# An antibody Fv against a bacterial cupin

Our target is a bacterial cupin domain-containing protein: MIPIISAHSAKGAFFKVLATTEKSQVAVMTLEPGEDSGEGDIHTGDQVIYILEGEARVVVKDEEGIARKGDVTVIPAQSPHRIYNNVGATLFFLSFYSSPEY

We start from this antibody Fv: VH: EVQLVQSGAEVKKPGESLKISCKGSGYIFTYYSIHWVRQAPGQRLEWMGSIKAENGNTAYNQKFKDRFVFSLDTSVSTAYLQISSLKAEDTAVYYCARRQLQVMAYWGQGTTVTVSS VL: DIQMTQSPSSVSASVGDRVTITCSASQGIGDHLNWYQQKPGKAPKLLIYHTDNLESGVPSRFSGSGSGTDFTLTISSLQPEDFATYYCQYQKGQIATFGGGTKLEIK

Predicted starting complex, target first:
Amino acid sequence: MIPIISAHSAKGAFFKVLATTEKSQVAVMTLEPGEDSGEGDIHTGDQVIYILEGEARVVVKDEEGIARKGDVTVIPAQSPHRIYNNVGATLFFLSFYSSPEY
Amino acid sequence: EVQLVQSGAEVKKPGESLKISCKGSGYIFTYYSIHWVRQAPGQRLEWMGSIKAENGNTAYNQKFKDRFVFSLDTSVSTAYLQISSLKAEDTAVYYCARRQLQVMAYWGQGTTVTVSS
Amino acid sequence: DIQMTQSPSSVSASVGDRVTITCSASQGIGDHLNWYQQKPGKAPKLLIYHTDNLESGVPSRFSGSGSGTDFTLTISSLQPEDFATYYCQYQKGQIATFGGGTKLEIK
């Protein structure tokens, strides 16, 4: 039976794993203004990010972009990345890892 | 697989120096910080400080800002802890650890240092 | 500087007991509180990160809770292999602080 989990119930946590299966992992992250995801994130699998609230500056290798509520970005495997909250509102986003990392 | 392998045990006399190595493998060394943690016999874990492998920037616990020096050789994915002017109170196990998501998820096996007169 | 205070400093309990260890921060730390287990002669092992995320491979009898300044580690049904010293740790950015540790002895 597949669990049904409220992502919003974990808003406020810096990082919370919601679900893990053999091939998939879902987590959420909350970053307050001026915070970031931490240096040196790189994963063996792909990471899909969906912005639930706020605005993220997404840095992947040499490239960066702005993702806002409703936007999706995919960080390919083996890509160093970092997510920043450079605006005055809370950033809340979901990450899907293919395969589990945490 | 992420691994941190530390140099072997050391027996030293007061006044000598030593340099502990911590070699990282299974990840891109320059993307993470290495933290150093000390544990004297029977005592608590003490955070000594950290070094960013990306740029060599250090942060030291005030207690350890003298005689203790963190350094890197990124060409061999290795962090170093150098202790000068050793004292008997430096007898401890010294650990390196790599940060992930603001937590020390990966630890070296520890380097036992004995300083005896 | 943020100080971490653990209690109790030691506890003796029987297999099957529920054990709770507490950790208090000298000021608010959000959820940036981690728990480690250390067995004699071994490096610390991460159990729980960011208050309540269970590390992969850690038995589900371990759980964490709390926020702000007050945090707990709970072992719901103590097993013989759980004798160890447990440490809480604040970590954010380049700095970290460990609690004083709690030695858990199994009777």

H: and L: mark the antibody's heavy and light chains, each numbered sequentially; residues without a prefix belong to the target. The site combines strand residues such as F15, K16 and V17 with loop residues, including F14, the stretch from E35 to I42, and Y102. Every structure and binding effect you will meet is computed, and none is measured in a laboratory.

## Around F15 and the acidic loop

We begin with L:Y49->R and L:K92->I. The framework tyrosine rests against F15, and the lysine forms a salt bridge with E35. This design comes out far behind the start in the prediction. It has no reliable pose, and we cannot tell which edit is responsible.

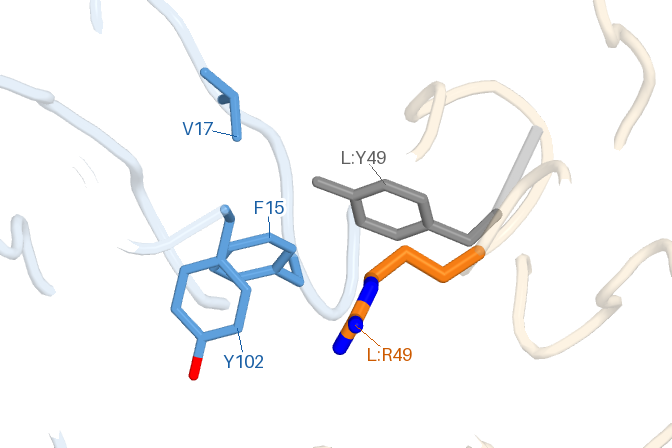
L:Y49->R beside F15, V17 and Y102, with the old side chain gray, the new one orange and the target's residues blue. Throughout, dashed lines are the polar contacts of just the one model drawn; some don't hold up in repeat predictions, and the text doesn't count them.

Now take H:Y31->D. This tyrosine lies against G40 and P80, and its backbone hydrogen-bonds to that of G40. The prediction puts the edit behind. Aspartate only grazes G40, I42 and P80, probably because a short, charged side chain cannot cover this surface as a ring does.

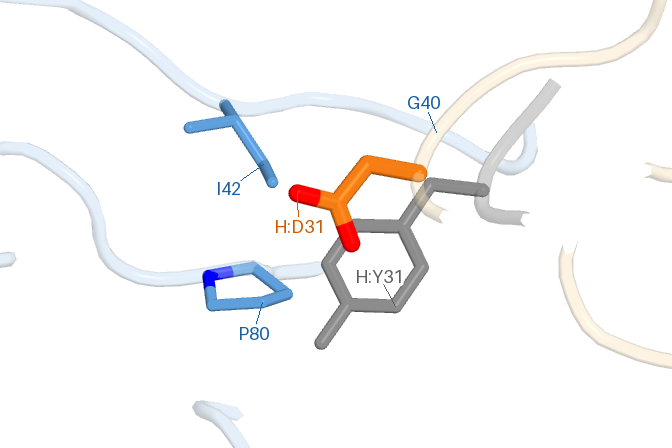
H:Y31->D with G40, I42 and P80.

In CDR-H3, we pair H:R99->H with H:L101->Y. The arginine makes a salt bridge with E39, while the leucine sits against F15 and Y102. Together they fall far behind, without a trustworthy pose. Crowding by tyrosine is one possibility, but the edits are not separated here.

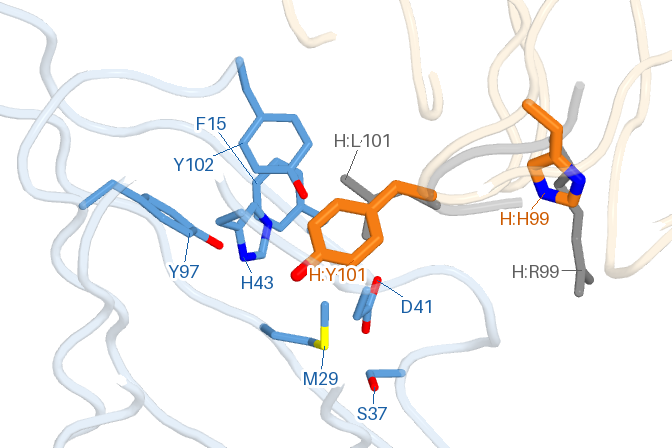
H:R99->H and H:L101->Y amid F15, D41 and Y102.

H:I28->V shortens a side chain that leans on I42. The prediction stays about level, so we keep isoleucine. Valine hardly reaches I42, suggesting that this contact contributes little.

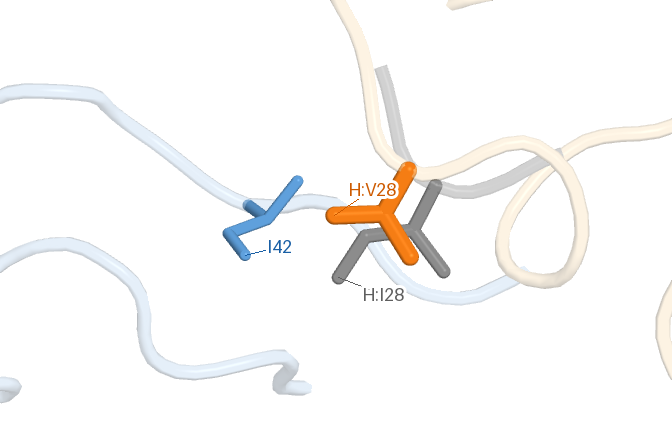
H:I28->V next to I42.

## The strand and the heavy-chain loops

L:N53 lies against K16 and hydrogen-bonds to the backbone of F15 and V17. We try L:N53->V, and it lands far behind. No convincing pose emerges, plausibly because valine has no polar side-chain atoms to offer that backbone.

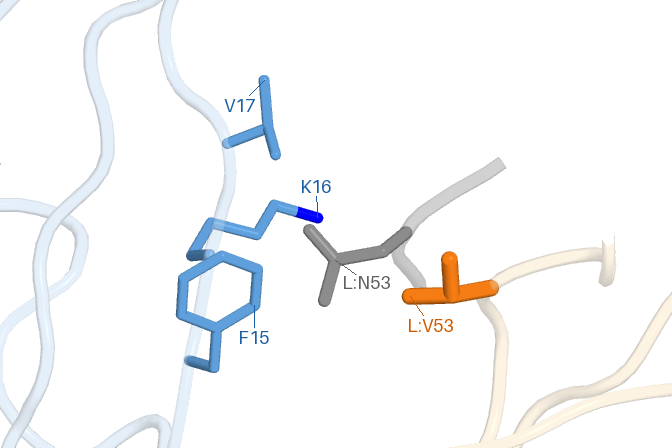
L:N53->V beside F15, K16 and V17.

Consider H:Y32->L, where the tyrosine contacts G40 and I42 and hydrogen-bonds to the G40 backbone. This design comes out ahead and becomes the running best. Yet leucine merely brushes E39, G40 and D41, and H:Y31 loses its backbone bond to G40. An unfavorable approach between H:E54 and E39 also disappears. Relief of that repulsion may help, but the contacts do not fully explain the gain.

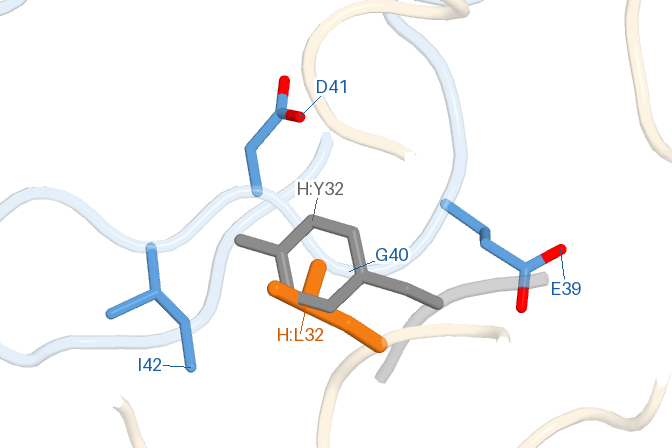
H:Y32->L with E39, G40, D41 and I42.

With leucine carried forward, we make H:L101->Q at the contact with F15 and Y102. It comes out behind the running best. Glutamine keeps both neighbors, reaches D41 and hydrogen-bonds to Y102. Why would that be worse? Perhaps the new bond cannot repay the cost of taking an amide out of water and placing it against aromatic rings.

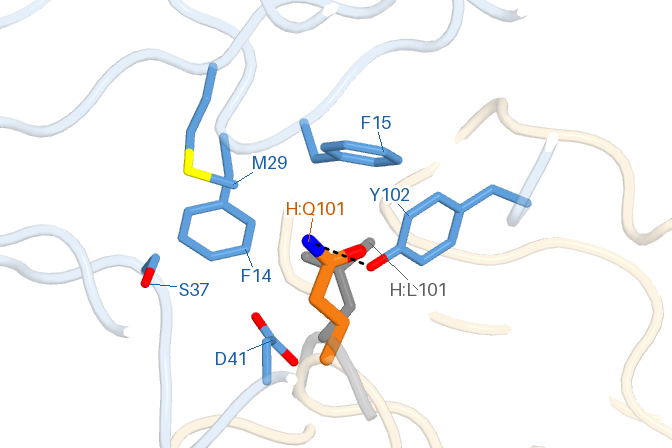
H:L101->Q among F15, D41 and Y102.

Next door, H:Q102->L replaces a glutamine resting on F14. We see essentially no predicted change and leave it aside. Leucine also rests on F14, so either side chain seems adequate, although H:K52 now approaches the like-charged R82.

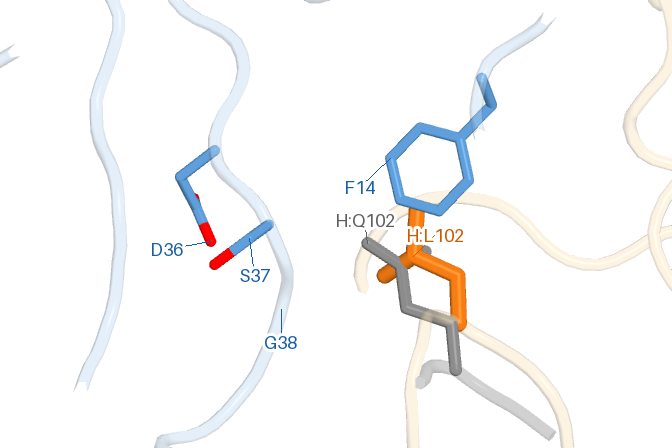
H:Q102->L near F14, D36, S37 and G38.

L:N53->D takes us back to the asparagine that bonds to the F15 and V17 backbone. The prediction places it far behind, with no dependable pose. Aspartate has nearly the same shape, but its side chain cannot donate a hydrogen bond. Together with the valine result, this suggests that the strand needs the amide's ability to both donate and accept.

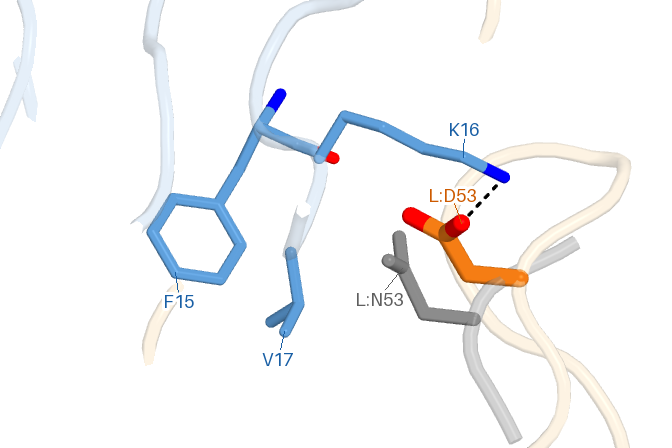
L:N53->D against F15, K16 and V17.

## Around F14, E35 and E39

We now combine H:Q102->R and L:D31->N. The glutamine contacts F14, and the aspartate hydrogen-bonds to its backbone. The pair trails the running best by a wide margin. With no credible pose and neither edit tested alone, the cause stays open.

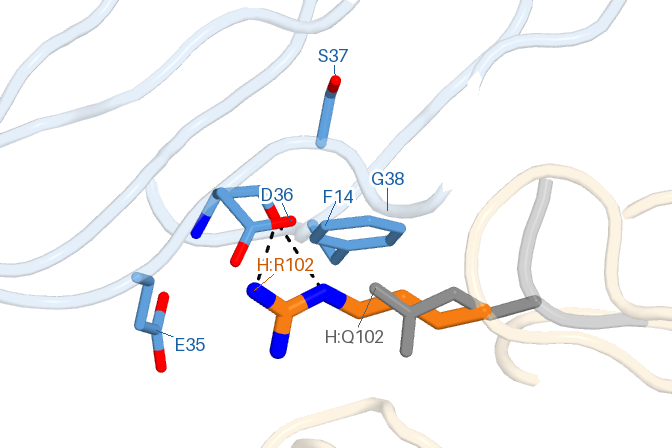
H:Q102->R near F14, E35 and D36.

Our next pair is L:H32->R and L:N53->K, replacing a histidine against F14 and the asparagine bonded to the strand. This design comes out far behind, and the pose shifts. The arginine contacts F14, bonds to the G12 and T30 backbone and forms a salt bridge with E35. New salt bridges also link H:E54 to R82 and H:R99 to D36. But lysine scarcely meets F15, and H:L101 loses that ring. Losing the strand bonds is a likely culprit, given the other edits at L:N53, though the arginine may share the blame.

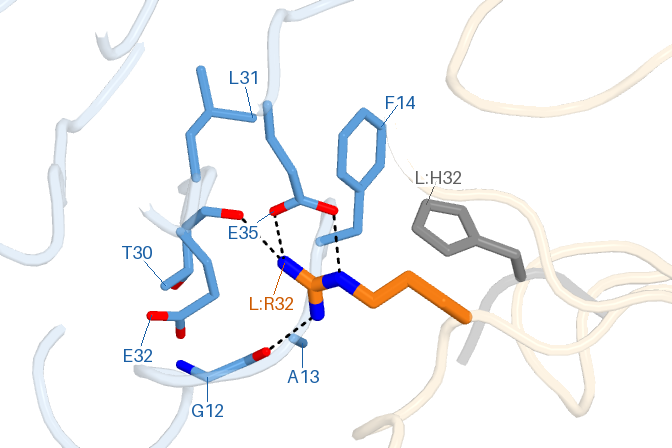
L:H32->R with G12, F14, T30 and E35.

L:Q94->D alters a residue that only skims E39. The prediction is roughly unchanged, and glutamine stays. Aspartate puts a negative charge near E39, and H:K52 stops packing against that glutamate. The contacts leave unclear why this costs so little.

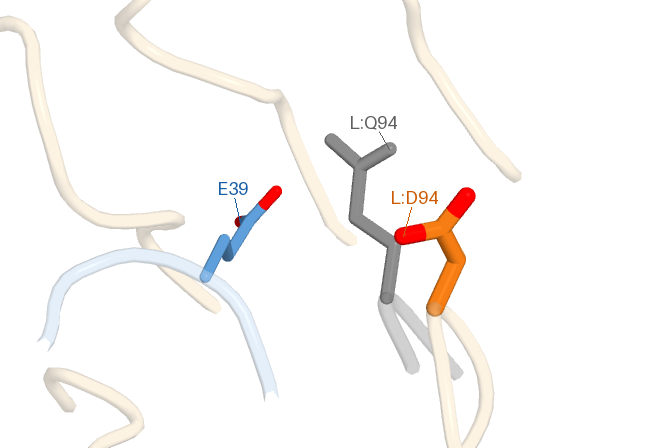
L:Q94->D near E39.

Then comes L:G30->R, at a glycine with no consistent target contact. It comes out ahead, giving us a new running best. Arginine lies against F14, hydrogen-bonds to the G12 and T30 backbone and pairs with E35, while L:K92 gives up its own E35 salt bridge. You saw these arginine contacts from position 32. Here they come with L:H32 and L:N53 retained, which probably lets them add to the existing interface.

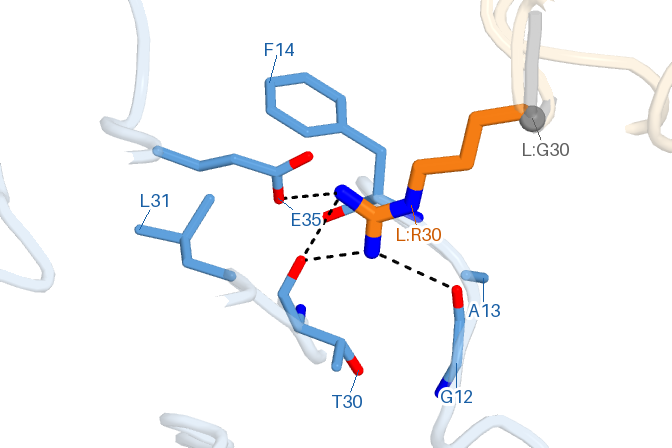
L:G30->R with G12, F14, T30 and E35.

## The CDR3 loops and CDR-H1

On that background we try H:R99->H with H:Q100->N. The arginine contacts E39 through packing, a salt bridge and a backbone hydrogen bond; the glutamine bonds to E101 and rests on Y102. The pair finishes about level and is not kept. Histidine retains only the packing, and asparagine barely reaches Y102. Those polar bonds therefore seem dispensable here. That casts suspicion on H:L101->Y in the earlier pair, although the background differs.

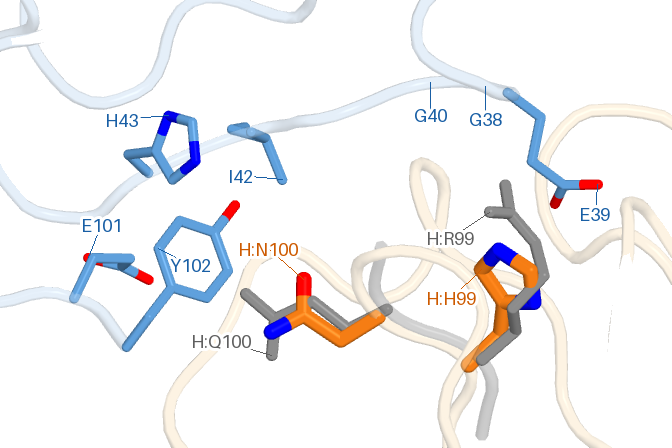
H:R99->H and H:Q100->N near E39, E101 and Y102.

L:G93->Y puts a ring where glycine makes no lasting contact. The prediction hardly moves, so the running best stands. Tyrosine lies on D36 and G38 and bonds to the D36 backbone, and L:K92 regains E35. Added contacts evidently do not guarantee a predicted gain.

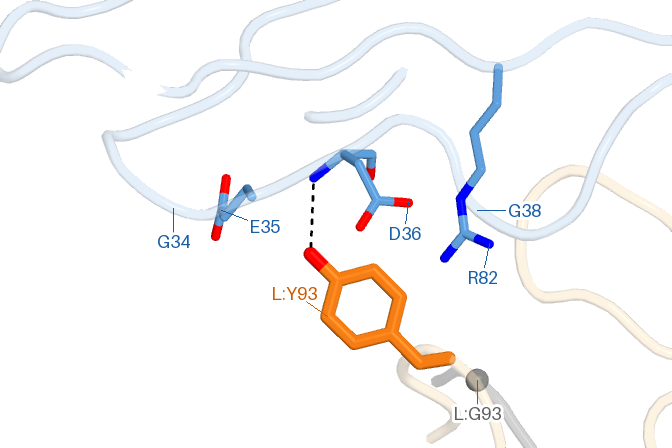
L:G93->Y beside E35, D36 and G38.

We also try L:G93->Y together with H:Y31->F, whose tyrosine now rests on I42 and P80. This combination comes out ahead, and we keep both edits. Phenylalanine covers G40, D41, I42 and P80. The new tyrosine hydrogen-bonds to D36 and lies along D36, G38 and E39. Elsewhere, H:Q100 bonds to the E101 backbone and L:H50 reaches F15. Dropping the hydroxyl may let the heavy-chain ring settle better, but that edit is never tested alone, so the gain may need both.

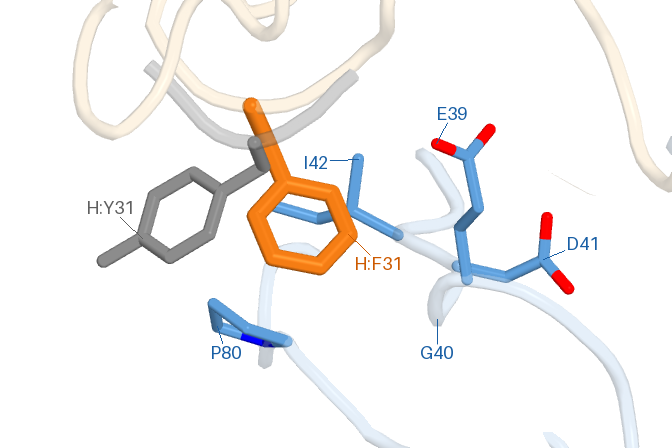
H:Y31->F against G40, D41, I42 and P80.

## What this target wants

That last design is the best overall, carrying H:Y31->F, H:Y32->L, L:G30->R and L:G93->Y. It comes out far ahead of the start in the prediction, with a confidently modelled interface.

Its sequence is: VH: EVQLVQSGAEVKKPGESLKISCKGSGYIFTFLSIHWVRQAPGQRLEWMGSIKAENGNTAYNQKFKDRFVFSLDTSVSTAYLQISSLKAEDTAVYYCARRQLQVMAYWGQGTTVTVSS VL: DIQMTQSPSSVSASVGDRVTITCSASQGIRDHLNWYQQKPGKAPKLLIYHTDNLESGVPSRFSGSGSGTDFTLTISSLQPEDFATYYCQYQKYQIATFGGGTKLEIK

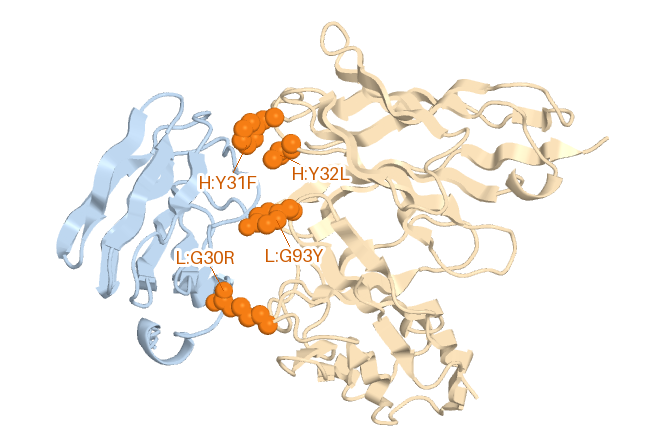
The whole final complex, with the target pale blue, the binder pale orange and the side chains that differ from the start as orange spheres.

Along the strand, the predictions favor asparagine at L:53 for the F15 and V17 backbone, with L:D52 paired to K16 beside it. They favor leucine at H:101 against F15 and Y102, and arginine at L:30 reaching F14, E35 and the nearby backbone. L:D31, L:H32 and L:Y49 also line the F14 and F15 patch, though they are changed only in pairs.

Over the acidic loop, the predictions favor an aromatic ring at H:31 and leucine at H:32, with tyrosine at L:93 helping only in combination, if at all. H:S33, H:K52 and H:R99 surround E39, though the arginine appears replaceable. H:28, H:102 and L:94 each tolerate a modest change.

The predictions argue against losing the amide at L:53, putting aspartate at H:31, or making H:101 polar. They also caution against trading established backbone bonds and packing for new salt bridges.